# Side-chain swaps in a nanobody against a Gemmatimonadota metallopeptidase

The target was a peptidase metallopeptidase domain-containing protein from unclassified Gemmatimonadota, possibly a single domain of it.

Target sequence: MVLLARSEIRRRIRASAGLTYLNDIVAASSDSGLHRWDNRRARPVRVYLTAGTVANFQPAFLDAVRSAFQGWEQAGVPVRFALDADSASAEVRFQWRIQFEGERTGQTDLEWDDDGRLTSGVVTLATFDPKGQPLTPDDLRVMAMHEIGHLIGLDHSHDPGDLMYAAPKVRELSPRDIATAQLLYQLAPGTLRAGG

Starting nanobody, numbered sequentially along the chain: QVQLVESGGGLVQPGGSLRLSCAASGSTRNINTMGWYRQAPGEQRESVASMDRYGQTDYADSVKGRFTISRDNAKNTVALQMNSLKPEDTAVYYCHARRIPFRDPLDYWGQGTQVTVSS

Modelled complex:
Amino acid sequence: MVLLARSEIRRRIRASAGLTYLNDIVAASSDSGLHRWDNRRARPVRVYLTAGTVANFQPAFLDAVRSAFQGWEQAGVPVRFALDADSASAEVRFQWRIQFEGERTGQTDLEWDDDGRLTSGVVTLATFDPKGQPLTPDDLRVMAMHEIGHLIGLDHSHDPGDLMYAAPKVRELSPRDIATAQLLYQLAPGTLRAGG
Amino acid sequence: QVQLVESGGGLVQPGGSLRLSCAASGSTRNINTMGWYRQAPGEQRESVASMDRYGQTDYADSVKGRFTISRDNAKNTVALQMNSLKPEDTAVYYCHARRIPFRDPLDYWGQGTQVTVSS
Repeated sequence: MVLLARSEIRRRIRASAGLTYLNDIVAASSDSGLHRWDNRRARPVRVYLTAGTVANFQPAFLDAVRSAFQGWEQAGVPVRFALDADSASAEVRFQWRIQFEGERTGQTDLEWDDDGRLTSGVVTLATFDPKGQPLTPDDLRVMAMHEIGHLIGLDHSHDPGDLMYAAPKVRELSPRDIATAQLLYQLAPGTLRAGG
Repeated sequence: QVQLVESGGGLVQPGGSLRLSCAASGSTRNINTMGWYRQAPGEQRESVASMDRYGQTDYADSVKGRFTISRDNAKNTVALQMNSLKPEDTAVYYCHARRIPFRDPLDYWGQGTQVTVSS
């Protein structure tokens, strides 16, 4: 029974190639598996989202982050987020920094359990790009949307037309971003290794 | 508990190359970042290179173009290829792993391996 469920999951992922990039996500994973929130439509993931104190932080950045979460919800991802949690009750927190040393403006750190269910996350967003230019609220929205893609269990796409490309070239979720997230949430989390 | 075991240090002439390797063992499931720091005598430990679980890298300005970090996800190993070495690169190099269990990061360190670049 467990072998049949895993083989069916692998079959669905293979059949989706080209329409999704979920096969690439599995291949990049250290446990060859899927990692996602579980049963979070009725029990929202609690998020601590607060203002930063670093240069170029603007109150509009909080609205940009809220818009980015709404973008994934509107795409039909079956995870709800409560963005008003306090520090003590939160499962996810946002933090701010001026800049990253590499060619990026965000970072998502995750924890998951033995069954591949996400349990916590930390999202770090910069307020300046790698060249030292201040980010606008719409730049921040795009960057937050990419990092929230990681937060819901996605890894990078290899197609620059997708928002989950490593260095995003687009400002909105692609059909492939949406389809990949939807498929991920139709499948059980955990390792897909045979015999494993 | 995460254990880090380093290898690959040594003595090399200026312009030469070395490859450092680090293997992580123990409770490695939730390691988010692996990388390398270095410390020269009388100086503070500084970040050299790091890679997150999505393959995004960060490099110190002093090593960009000369050093390359790579990761083997299946083996939980990280390597640092060091080319065009300079006397200024002489230091003890430490493998580093970071886990972020929500509130406070947990940092794990290797024992360090000496890299000496001398003519």

All structures and outcomes were computed rather than measured, with each effect judged by comparing predicted interfaces.

## 1. Y54I

With Y54I in CDR2, the design ranked far worse than the starting baseline. The tyrosine had rested against target T108, H150 and D155, its backbone hydrogen-bonded to H156. The variant could not be placed reliably, perhaps because isoleucine lacks tyrosine's combination of ring and polar tip.

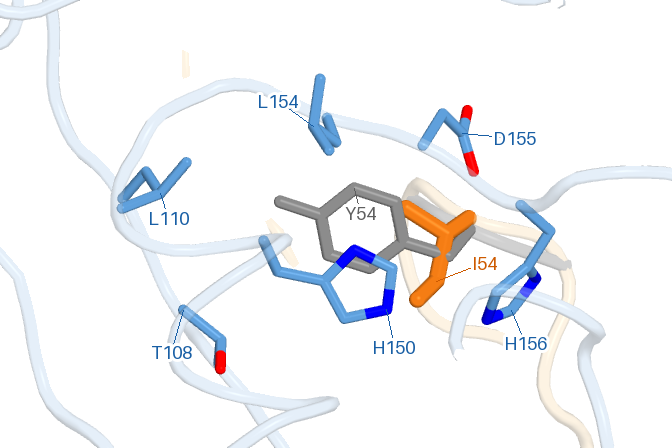
Y54I laid onto the earlier pose near target T108, H150, D155 and H156, with the old side chain gray, the new one orange and target residues blue. Throughout, dashed lines are the polar contacts of just the one model drawn; the discussion ignores those that don't recur across predictions.

## 2. I31T and Q56Y

I31T in CDR1 and Q56Y in CDR2 improved the modelled interface, and both entered the baseline. Neither residue at binder position 31 made steady contact. Y56 kept glutamine's packing against target R104 and H156 and added hydrogen bonds to H156 and the A166 backbone. A polar aromatic plausibly suited these neighbours, although neither swap was tested alone.

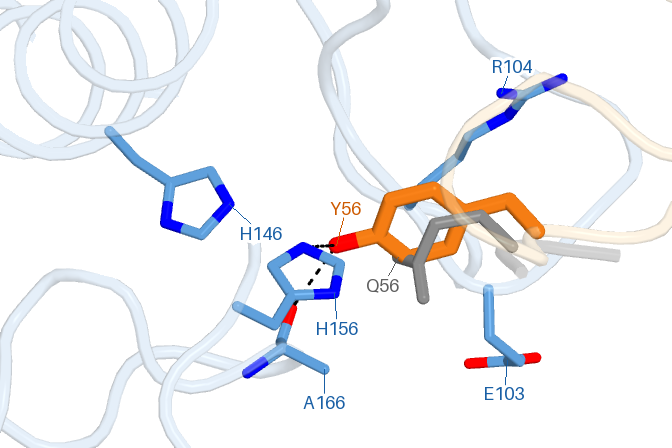
Q56Y with target R104, H156 and A166.

## 3. P101R

The CDR3 swap P101R ranked worse. Proline had lain against target D109 and V122, whereas arginine only grazed E111. Binder I100 also lost contact with target S120. In this background, the new charge apparently did not compensate for the lost packing.

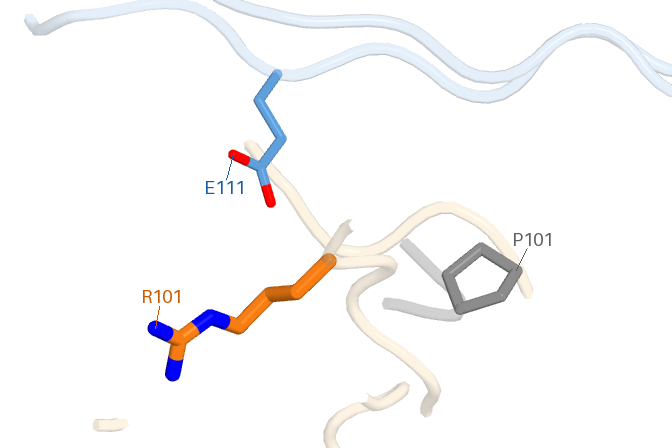
P101R near target E111, with the old binder laid onto the new pose.

## 4. T28S, R29K and D58Y

Combining T28S and R29K in CDR1 with D58Y in CDR2 made the modelled interface deteriorate sharply. Binder R29 had engaged target W112, D113 and D114, forming a salt bridge with the last, but K29 lay against target D31 instead. Y58 lost aspartate's salt bridge to target R104 and hydrogen bond to the G102 backbone. Binder position 28 made no steady contact either way. This trial could not apportion the loss.

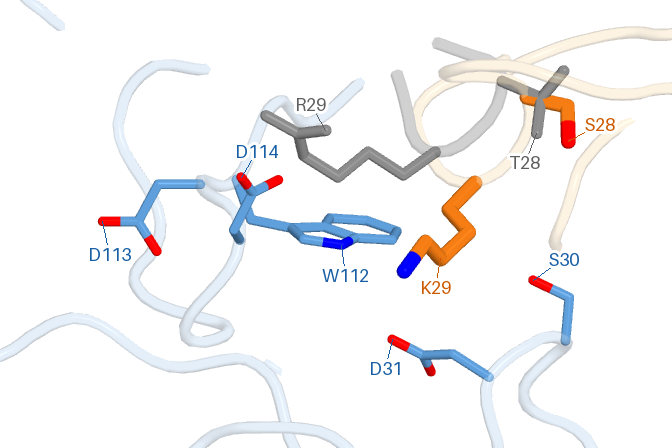
R29K and T28S with target D31, W112, D113 and D114.

## 5. R29K, D52L and Y56G

The variant carrying R29K with the CDR2 swaps D52L and Y56G ranked far worse. No dependable pose emerged. Leucine could not replace binder D52's salt bridge to target R104, and glycine removed the ring beside that arginine, though neither loss was isolated.

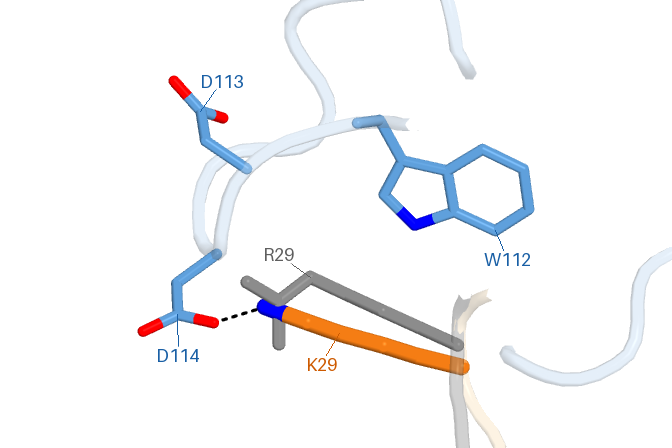
R29K with target W112, D113 and D114.

## 6. N32H, Y54P and Y56D

N32H in CDR1, together with Y54P and Y56D, also ranked far worse. Binder N32 had touched target D109 and hydrogen-bonded to the L110 backbone. The complex became uncertain, possibly because both tyrosines around target H156 were removed.

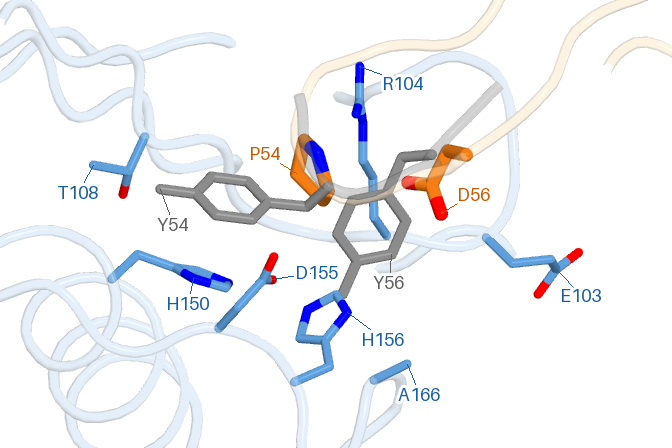
Y56D and Y54P with target R104, H150, D155 and H156.

## 7. N30H, Y54K and Y56D

A large deterioration followed N30H in CDR1 with Y54K and Y56D. Binder N30 had packed against target E111 and bonded to the W112 backbone. The variant had no reliable placement, so charged replacements for the tyrosines showed no benefit in this combination.

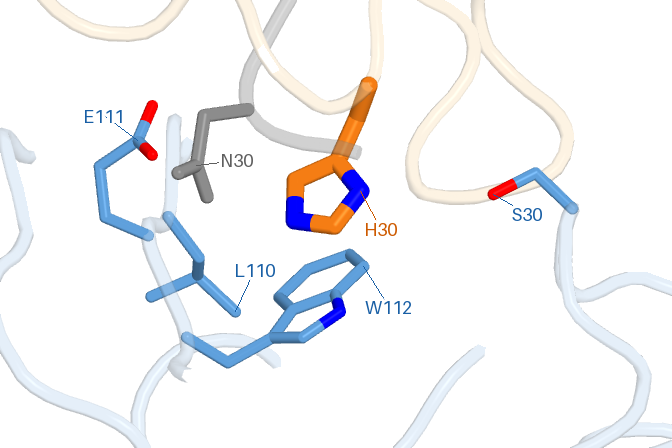
N30H with target L110, E111 and W112.

## 8. D58Y

On its own, D58Y ranked far worse. Tyrosine leaned on target E101, giving up the links to G102 and R104, and binder Y54 lost contact with target T108. A small acid probably suited the nearby arginine better than a bulky neutral ring.

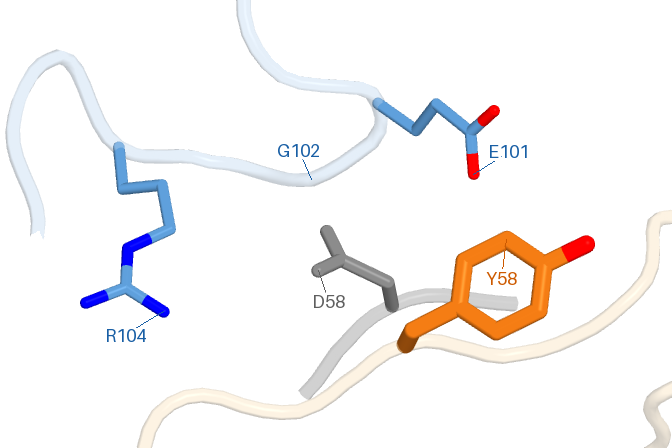
D58Y with target E101, G102 and R104.

## 9. D52N and Y54W

The modelled interface deteriorated with D52N and Y54W. Binder N52 exchanged the salt bridge to target R104 for a hydrogen bond to Q107. W54 retained target H150 and D155, reached L110 and bonded to the T108 backbone. The pose survived, but either the lost charge or the larger ring may have outweighed these gains.

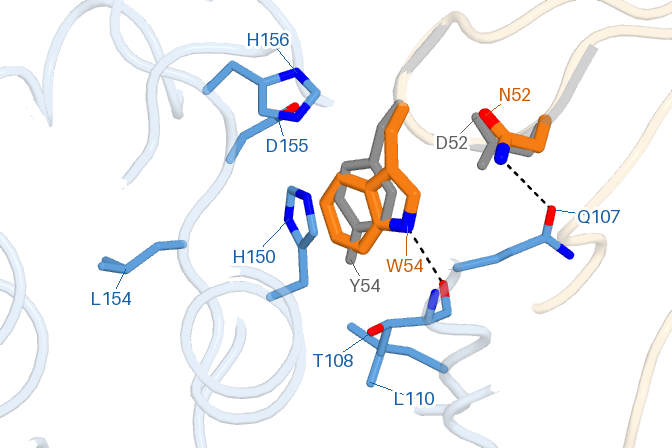
Y54W and D52N with target Q107, T108, L110, H150 and D155.

## 10. T28S

T28S alone ranked far worse. Neither side chain steadily touched the target, so direct contacts did not explain the result. Elsewhere, binder N32 lost packing against target L110, and binder I100 against E111 and S120, hinting at an indirect effect.

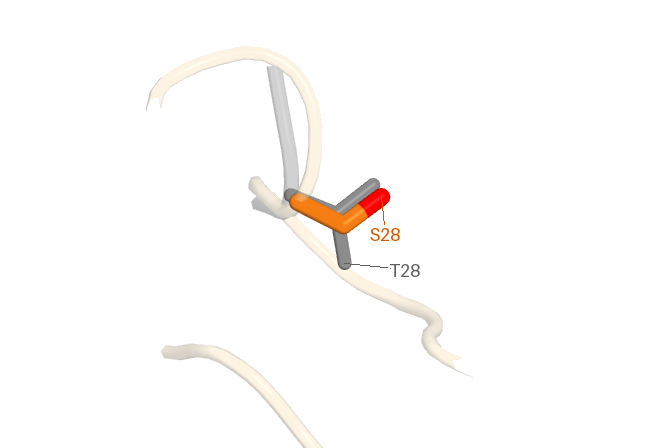
T28S, with no target residue close enough to be drawn.

## 11. N30K, Y56Q and R99H

N30K, Y56Q and the CDR3 swap R99H produced a steep deterioration. The prediction settled on no convincing pose. Binder N30 and R99 had both met target E111, the arginine through a salt bridge that mostly neutral histidine would struggle to keep. Since the starting design had tolerated Q56, that reversion alone seemed an unlikely explanation.

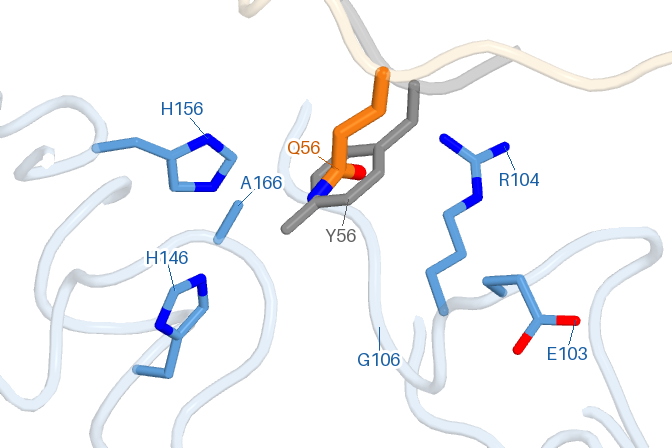
Y56Q with target R104, H156 and A166.

## 12. Y59M

Y59M in CDR2 left the ranking essentially unchanged and was not retained. Tyrosine had only brushed target E101, and methionine made no steady contact, consistent with a peripheral position.

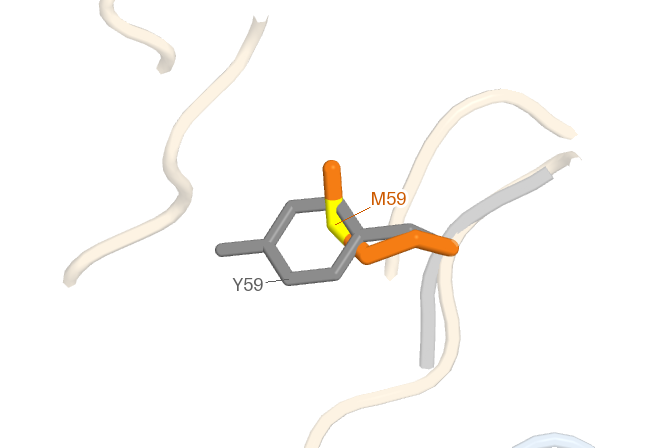
Y59M, with no target residue close enough to be drawn.

## 13. R29K, R53Y and P101R

Together, R29K, the CDR2 swap R53Y and P101R ranked better and formed the new baseline. K29 preserved the salt bridge to target D114 and paired backbones with W112. Y53 still packed against target W112 but moved its hydrogen bond from the L110 backbone to that of S30. R101 lay against target E111.

CDR1 also changed its contacts. Binder N30 and N32 lost their hydrogen bonds to the target backbone, while T31 gained backbone pairing with L110 and packing against W112. No swap could take sole credit, and P101R's earlier result suggested that its effect depended on context.

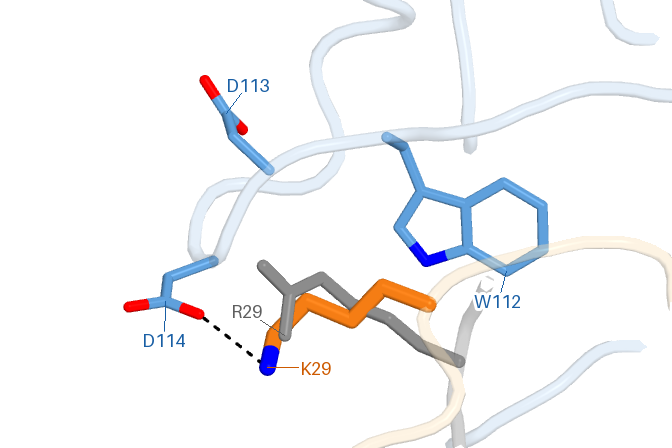
R29K with target W112, D113 and D114.

## 14. Y54F

Removing a hydroxyl through Y54F caused a large deterioration. Binder Y54 had contacted target H150, D155 and H156, whereas the variant lacked a credible pose. The hydroxyl therefore seemed important in this polar site, although no hydrogen bond from it had been identified. Notably, the only replacement that had kept a pose, tryptophan, was also an aromatic hydrogen-bond donor.

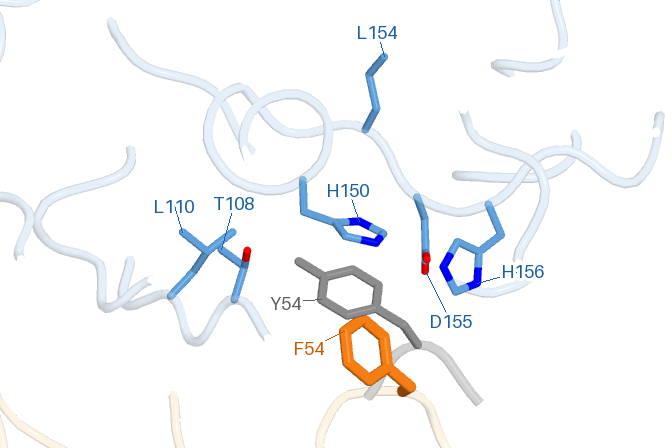
Y54F with target H150, D155 and H156.

## 15. R103D

The CDR3 charge reversal R103D ranked about level with the baseline and was not kept. Aspartate formed a salt bridge to target R93, where arginine had made no steady contact. Such a peripheral pair may gain little over contact with water.

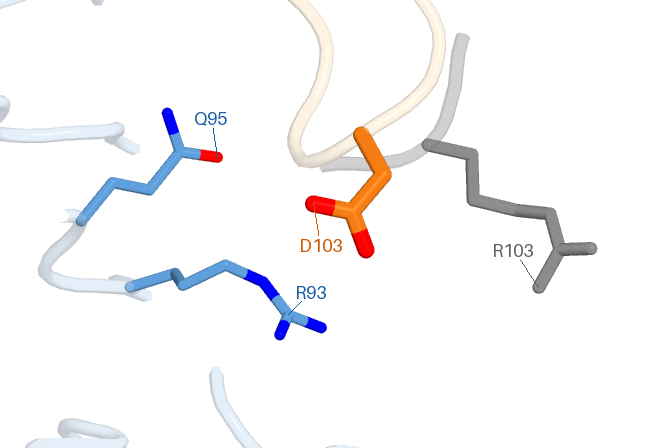
R103D with target R93 and Q95.

## 16. F102L

F102L in CDR3 improved the modelled interface and was retained. Phenylalanine had spread across target A90, E91, V92, R93 and V122. Leucine kept E91 and V92 and added S120, suggesting that a smaller hydrophobic side chain fitted these strands better.

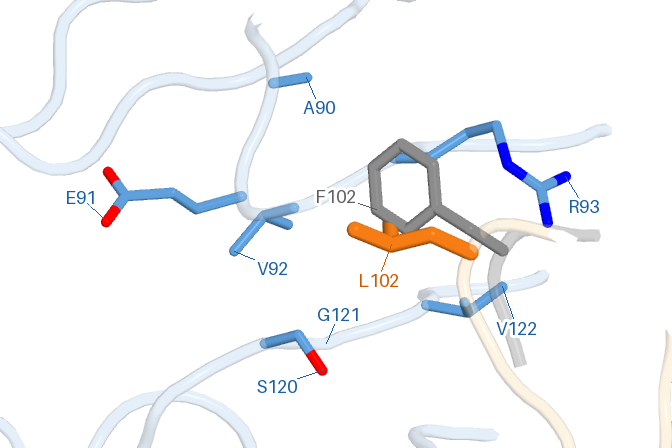
F102L with target E91, V92, R93, S120 and V122.

## The resulting design

The best design carried R29K, I31T, R53Y, Q56Y, P101R and F102L. It ranked far better than the start, with a confidently predicted interface.

Final sequence: QVQLVESGGGLVQPGGSLRLSCAASGSTKNTNTMGWYRQAPGEQRESVASMDYYGYTDYADSVKGRFTISRDNAKNTVALQMNSLKPEDTAVYYCHARRIRLRDPLDYWGQGTQVTVSS

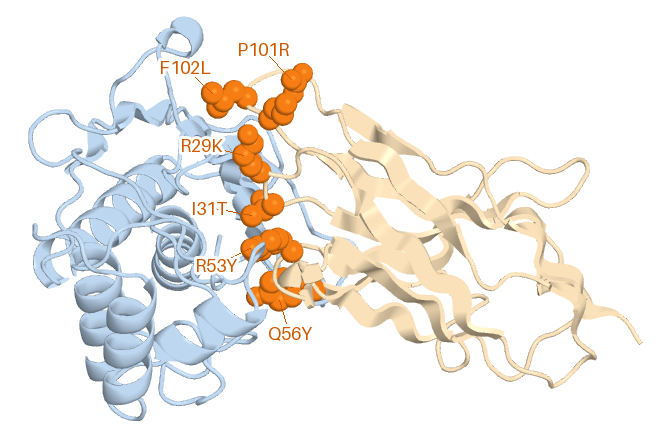
The whole final complex, with the target pale blue, the binder pale orange and side chains differing from the start as orange spheres.

## What the target wants from a binder

In CDR2, the predictions favored tyrosines at binder positions 54 and 56, around target H150, D155, H156 and R104, with D52 answering the charge of R104. Aspartate was also preferred to tyrosine at binder position 58, although in the final model it lay near the like-charged target E101 and no longer bridged to R104.

Along the target's L110–D114 stretch, the favored design offered backbone pairing from K29 and T31, a positive charge at position 29 for D114, Y53 against W112, and R99 and R101 beside E111. Several of these residues arrived together, leaving their individual value uncertain. Hydrophobic I100 and L102 covered the strands around target V122 and V92.

The predictions argued against replacing binder Y54, even with phenylalanine, and against T28S, D58Y or P101R in isolation. Combinations that removed binder D52, Y56 or R99 also ranked worse, while the swaps at positions 59 and 103 made little difference.